Researcher: This site on ClpS, a bacterial adaptor for the Clp protease, mixes greasy side chains with charged ones and strand backbone. How can a nanobody cover the former while satisfying the polar groups?

The target is: MEKINPEELEDQEVEYSGGTDIPARVILFDDEWHTFEQVTEQIIIAIKCNLQQAESLTWMVHSKGKALVYKGDMGECLKVSEILEEIDLGTRVEY

The starting nanobody is: EVQLVESGGGLVQAGGSLRLSCAASGFTLRGYVAYWYRQAPGKEREWVAAIFPNGVTNYADSVKGRFTISRDNSKNTVYLQMNSLKPEDTAVYYCNVRREINPYSSIHYWGQGTQVTVSS

Folding the sequences together gives this model.
Amino acid sequence: MEKINPEELEDQEVEYSGGTDIPARVILFDDEWHTFEQVTEQIIIAIKCNLQQAESLTWMVHSKGKALVYKGDMGECLKVSEILEEIDLGTRVEY
Amino acid sequence: EVQLVESGGGLVQAGGSLRLSCAASGFTLRGYVAYWYRQAPGKEREWVAAIFPNGVTNYADSVKGRFTISRDNSKNTVYLQMNSLKPEDTAVYYCNVRREINPYSSIHYWGQGTQVTVSS
Repeated sequence: MEKINPEELEDQEVEYSGGTDIPARVILFDDEWHTFEQVTEQIIIAIKCNLQQAESLTWMVHSKGKALVYKGDMGECLKVSEILEEIDLGTRVEY
Repeated sequence: EVQLVESGGGLVQAGGSLRLSCAASGFTLRGYVAYWYRQAPGKEREWVAAIFPNGVTNYADSVKGRFTISRDNSKNTVYLQMNSLKPEDTAVYYCNVRREINPYSSIHYWGQGTQVTVSS
């Protein structure tokens, strides 16, 4: 598990139009107790993508331990996270 | 015993202001992301504002420029300052806090809500 230094995270390309328009992100984490089909189905429900897109995201989560599955405004990211977490998937909303 | 308790709601005239408080007991708010949500009668709960542990804030478009979320870790309390209130801001306001323990697990707490009623 790698440590992330908070002081090093603030570099960059923060899109900034008066301090209020920073996109949020939803990260989905792999686990050992959900099937591929459970995760894929929940991704479809959460972000309203097609099956191919959801399967691709599920494989990415499985192969890399985590993946960015949605990016948008904070309110939408929170809805996505809530839907994923309805079946106890692990998520993080980053900003 | 763990609790989040909202307070500060009430009846206010349009154009007025209220300050909501969300006081935590049984745990410290440091390290938690704090959110305010609201739910009007017959509507789904909607997100209003967020404040992250590093102090970064974010707001729903409908309240941007009128509401301010803040945190005072020494009082273990999150606030929502609501200015220029409109009748459509009428709702029960909830605070919600979340802290990630590890990538696979988080702690979540919700308050019971406080009623805000804005009359025209």

Modeller: All structures and binding effects here are a prediction model's estimates, not measurements. Numbering is sequential along each chain, with no antibody scheme.

Researcher: The binder's R98, in CDR3, forms a salt bridge with the target's E85 and a hydrogen bond to its T91 backbone. Is binding impaired by R98→Y?

Modeller: Yes, severely, in the prediction. No reliable pose emerges, probably because tyrosine cannot replace the charge pairing.

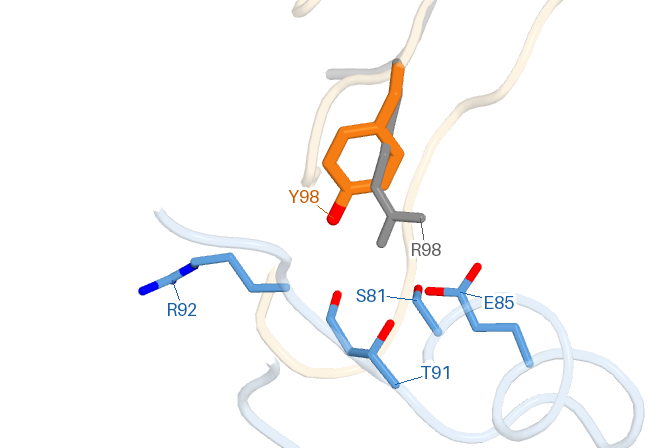
R98→Y near target S81, E85, T91 and R92, with the old side chain gray, the new orange and the target blue. These views use one predicted model apiece and draw its polar contacts as dashes; the text goes by what most predictions agree on, which may be fewer bonds.

Researcher: T57, in CDR2, grazes the target's Y95. Is T57→S a gain, a loss or neutral?

Modeller: Neutral, as modelled. Serine only brushes the target's G18, so the lost methyl seems unimportant.

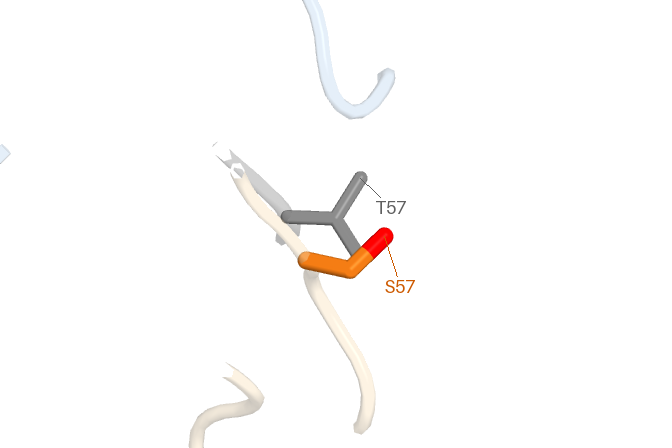
T57→S, with no target residue close enough to draw.

Researcher: Neighboring V56 rests on the target's Y95, and CDR3's Y104 on its F29 and D30. Does V56→Y + T57→W + Y104→H raise, lower or preserve binding?

Modeller: It roughly preserves predicted binding. Y56 keeps Y95, while W57 lies against target G18 and makes a backbone hydrogen bond with G19. H104 bonds to the target's D30 backbone and touches D30, D31 and W33. The pose shifts and the binder's N58 leaves target M74, so gains may offset losses.

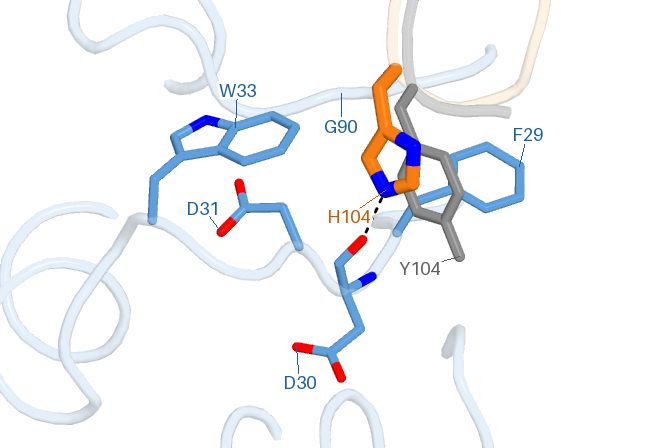
Y104→H near target F29, D30, D31, W33 and G90.

Researcher: Y35, in CDR1, sits against L78 on a target helix. Does Y35→W impair binding?

Modeller: Yes, predicted binding falls sharply, with no dependable pose. The larger ring may not fit.

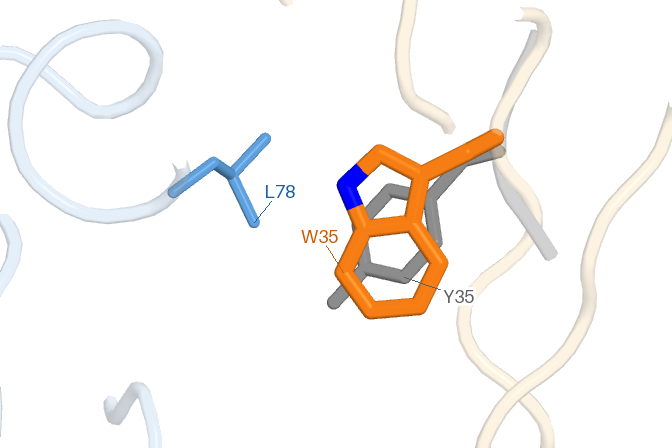
Y35→W beside target L78.

Researcher: N58, in CDR2, touches the target's M74 and Y95 and hydrogen-bonds to Y95. How would you label N58→A?

Modeller: A predicted gain, making this the working design. Alanine keeps only the packing against Y95. Perhaps the amide's hydrogen bond does not repay the cost of shedding water at this greasy patch.

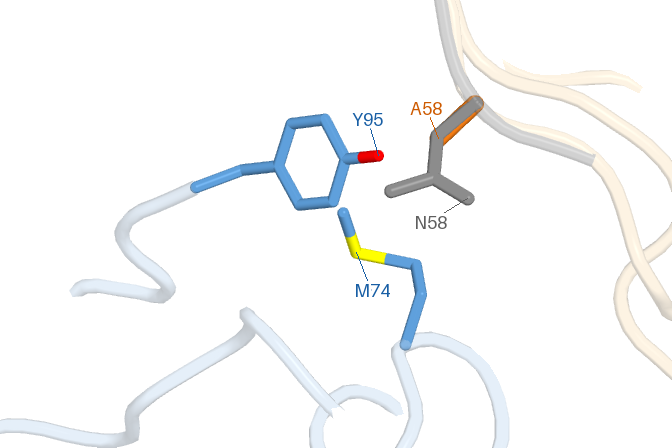
N58→A beside target M74 and Y95.

Researcher: P103, in CDR3, lies against the target's F29. Which way does P103→L move binding?

Modeller: It lowers computed binding. Leucine still meets F29, so contacts don't explain it; proline may usefully stiffen the loop.

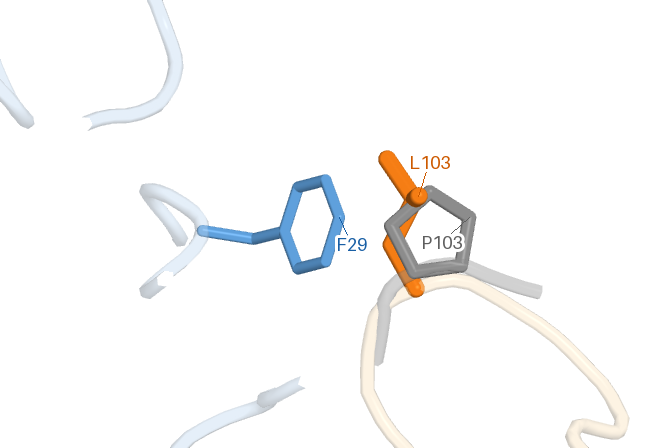
P103→L beside target F29.

Researcher: Y104 now rests on the target's D30 and D31. Does binding suffer with Y104→R?

Modeller: No, it is predicted to hold. Arginine lies against target D31 and W33 without a salt bridge, apparently trading one contact for a comparable one. Y104 stays.

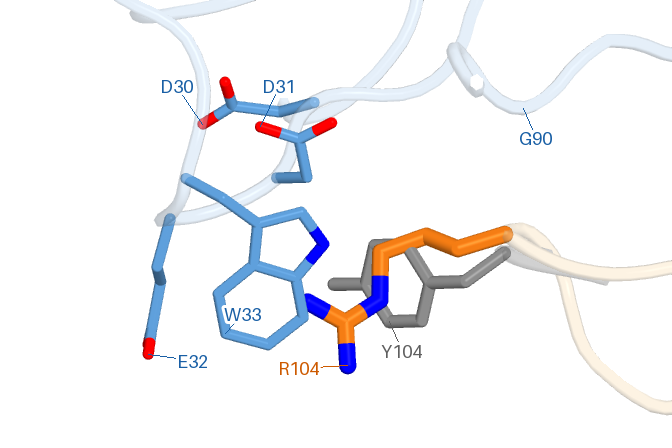
Y104→R near target D30, D31, E32, W33 and G90.

Researcher: E100, in CDR3, makes a salt bridge with the target's R92. Gain, loss or neutral for E100→D?

Modeller: Neutral, by prediction. The shorter aspartate hardly reaches R92, suggesting the bridge is dispensable here. E100 stays.

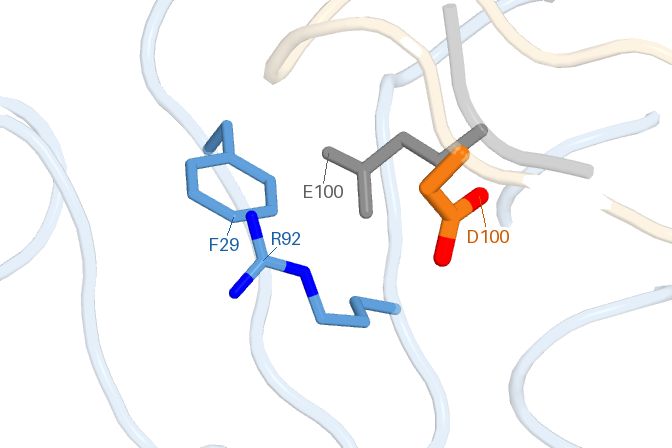
E100→D near target F29 and R92.

Researcher: F52, in CDR2, covers the target's M74 and Y95. Does F52→Y strengthen, weaken or preserve binding?

Modeller: It strengthens modelled binding and joins the working design. The ring keeps its contacts and adds a hydrogen bond to the target's V93 backbone. The hydroxyl probably satisfies that strand at little cost to packing.

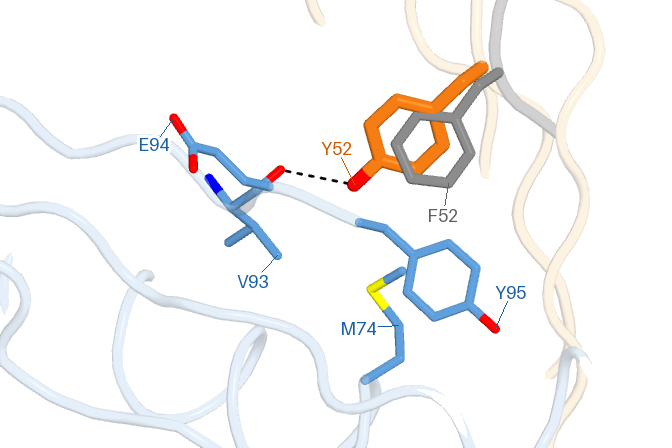
F52→Y near target M74, V93, E94 and Y95.

Researcher: V56 and T57 still border the target's Y95, and E100 pairs with its R92. Is binding impaired by V56→F + T57→S + E100→G?

Modeller: Yes, heavily, in the prediction, and no trustworthy pose remains. Serine alone was tolerated earlier. Glycine might loosen CDR3, or phenylalanine crowd Y95, but the substitutions cannot be separated.

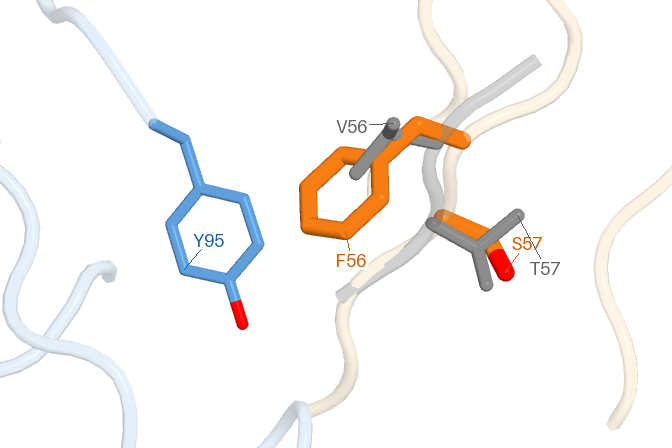
V56→F + T57→S near target Y95.

Researcher: In CDR3, E100 pairs with target R92, N102 has no steady partner, and Y104 now touches target D30, D31 and W33. How do you classify E100→Y + N102→D + Y104→G?

Modeller: As a computed gain, and all are carried forward. Y100 lies against R92 and hydrogen-bonds to the target's V93 backbone. D102 has no steady contact, G104 skims target F29 and G90, and the binder's R98 loses its T91 bond. This step alone cannot assign credit.

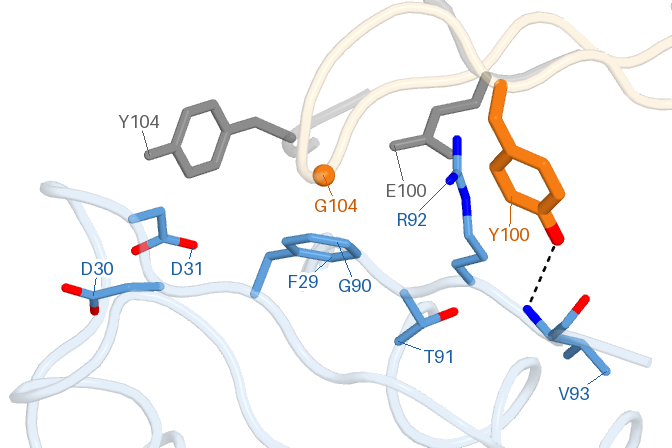
E100→Y + Y104→G near target F29, D30, D31 and G90 through V93.

Researcher: With G104 just skimming the target's F29 and G90, does G104→R raise, lower or preserve binding?

Modeller: It greatly lowers predicted binding. Arginine only grazes target D30, D31 and G90. It was tolerated in the earlier loop, so this altered loop may depend on glycine's small size or backbone freedom.

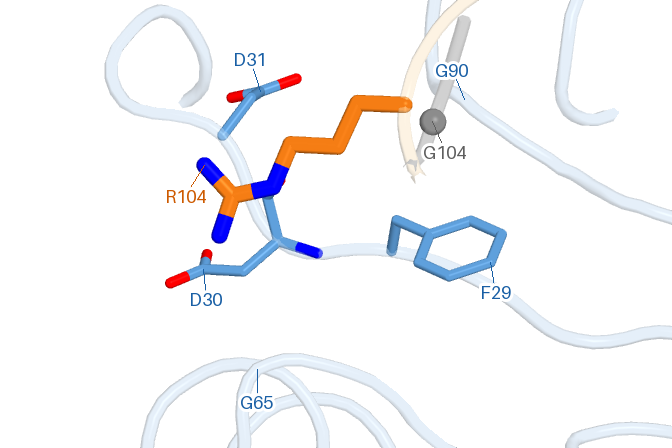
G104→R near target F29, D30, D31, G65 and G90.

Researcher: At that same lightly touching glycine, does G104→L impair binding?

Modeller: Yes, drastically, as modelled. Leucine packs against target F29, but the pose moves and the binder's Y100 loses its V93 bond. This loop again seems to accommodate bulk poorly.

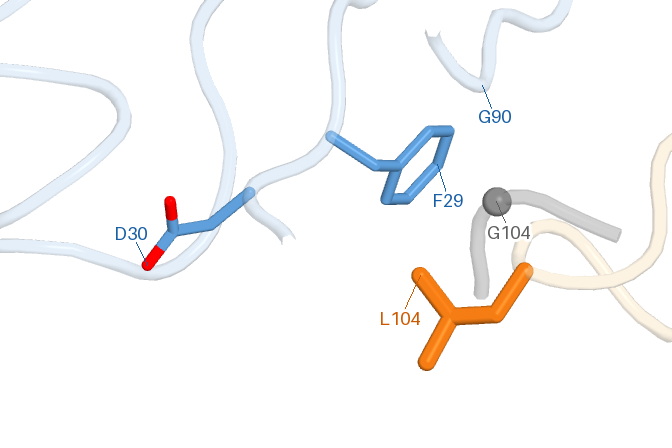
G104→L near target F29, D30 and G90.

Researcher: Y100 rests on the target's R92 and bonds to its V93 backbone. What label does Y100→T get?

Modeller: A large predicted loss. Threonine touches target F29 and R92 and bonds to the T91 backbone. The pose shifts: the binder's R98 swaps E85 for E82, and its S106 bonds to E85 and the T91 backbone. Those new bonds apparently cannot make up for the rearrangement.

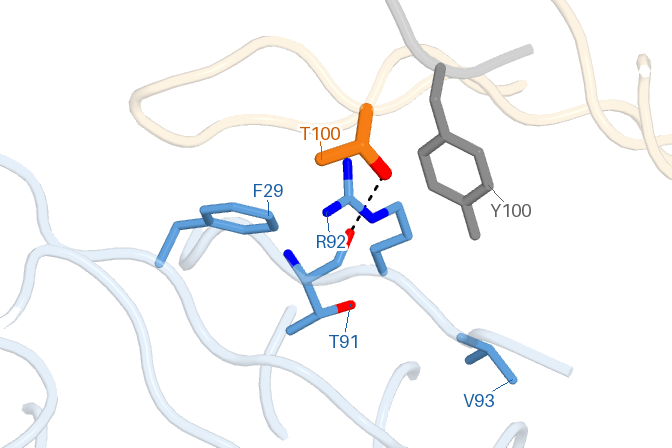
Y100→T near target F29, T91, R92 and V93.

Researcher: From the same tyrosine against R92 and V93, does Y100→E raise, lower or preserve binding?

Modeller: It raises computed binding and enters the working design. The salt bridge with target R92 returns, as does R98's bond to the T91 backbone, so glutamate seems the better fit. The earlier CDR3 gain therefore points to N102→D and Y104→G, which remain unseparated.

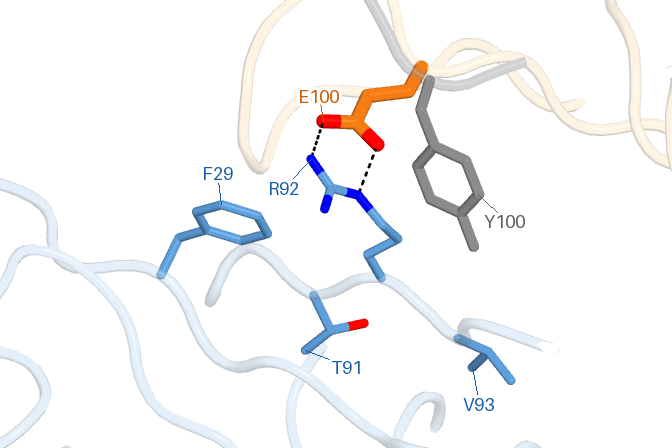
Y100→E near target F29, T91, R92 and V93.

Researcher: Y35 still sits against the target's L78. Is binding hurt by Y35→F?

Modeller: Yes, it is predicted to weaken. Phenylalanine keeps L78, but the binder's R98 loses both E85 and T91. The hydroxyl may indirectly help position that arginine.

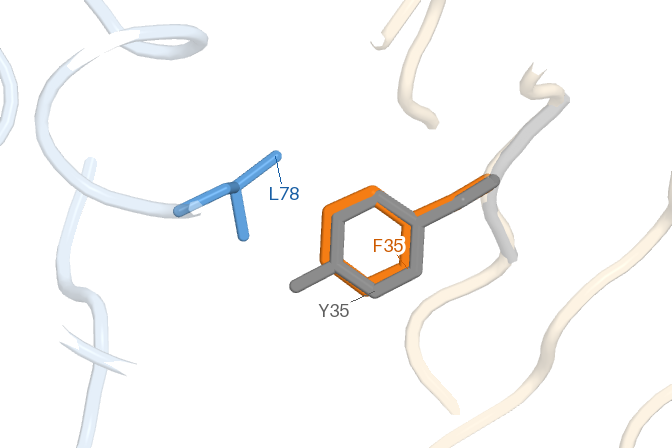
Y35→F beside target L78.

Researcher: And at that L78 contact, is Y35→R a gain, a loss or neutral?

Modeller: A large predicted loss, with no credible pose. A flexible, charged side chain probably makes a poor partner for leucine.

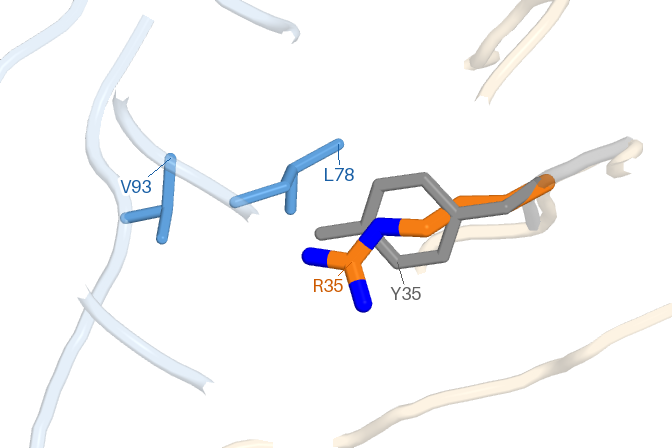
Y35→R near target L78 and V93.

Researcher: Which design is best overall?

Modeller: The one carrying F52→Y + N58→A + N102→D + Y104→G. It is predicted to bind far better than the start, with a confidently modelled interface.

Its sequence is: EVQLVESGGGLVQAGGSLRLSCAASGFTLRGYVAYWYRQAPGKEREWVAAIYPNGVTAYADSVKGRFTISRDNSKNTVYLQMNSLKPEDTAVYYCNVRREIDPGSSIHYWGQGTQVTVSS

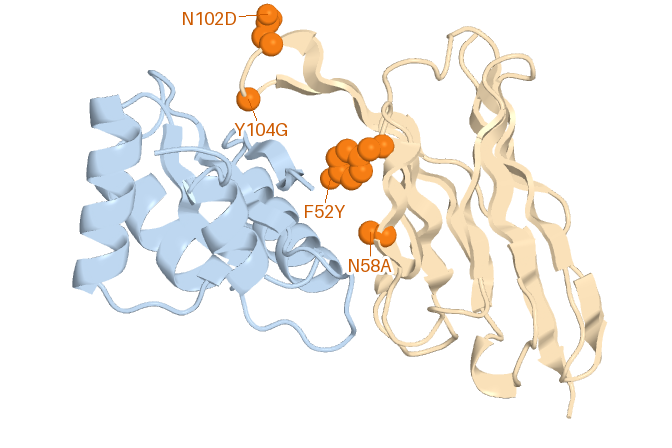
The final complex, with the target pale blue, the binder pale orange and side chains that differ from the start as orange spheres.

Researcher: What does this target want from a binder?

Modeller: The predictions favor aromatic cover for the target's M74, L78 and Y95, from the binder's Y35, W47 and Y52, with V56 and a small A58 alongside. Tyrosine does best among the residues tried at 35 and 52.

They also favor arginine at binder position 98, facing target E85 and T91, and glutamate at 100, facing R92, although that bridge is not essential. Framework R45 and K64 pair with target E82 and D21, and the binder's D61 sits close to the like-charged D21, but these positions and W47 are untested.

Near target F29, the predictions prefer P103 and, in the loop carrying D102, glycine at 104. They argue against bulk at 104 in that loop, threonine at 100, and replacing Y35 or R98. Extra contacts alone do not ensure better predicted binding, especially when the pose moves to make them.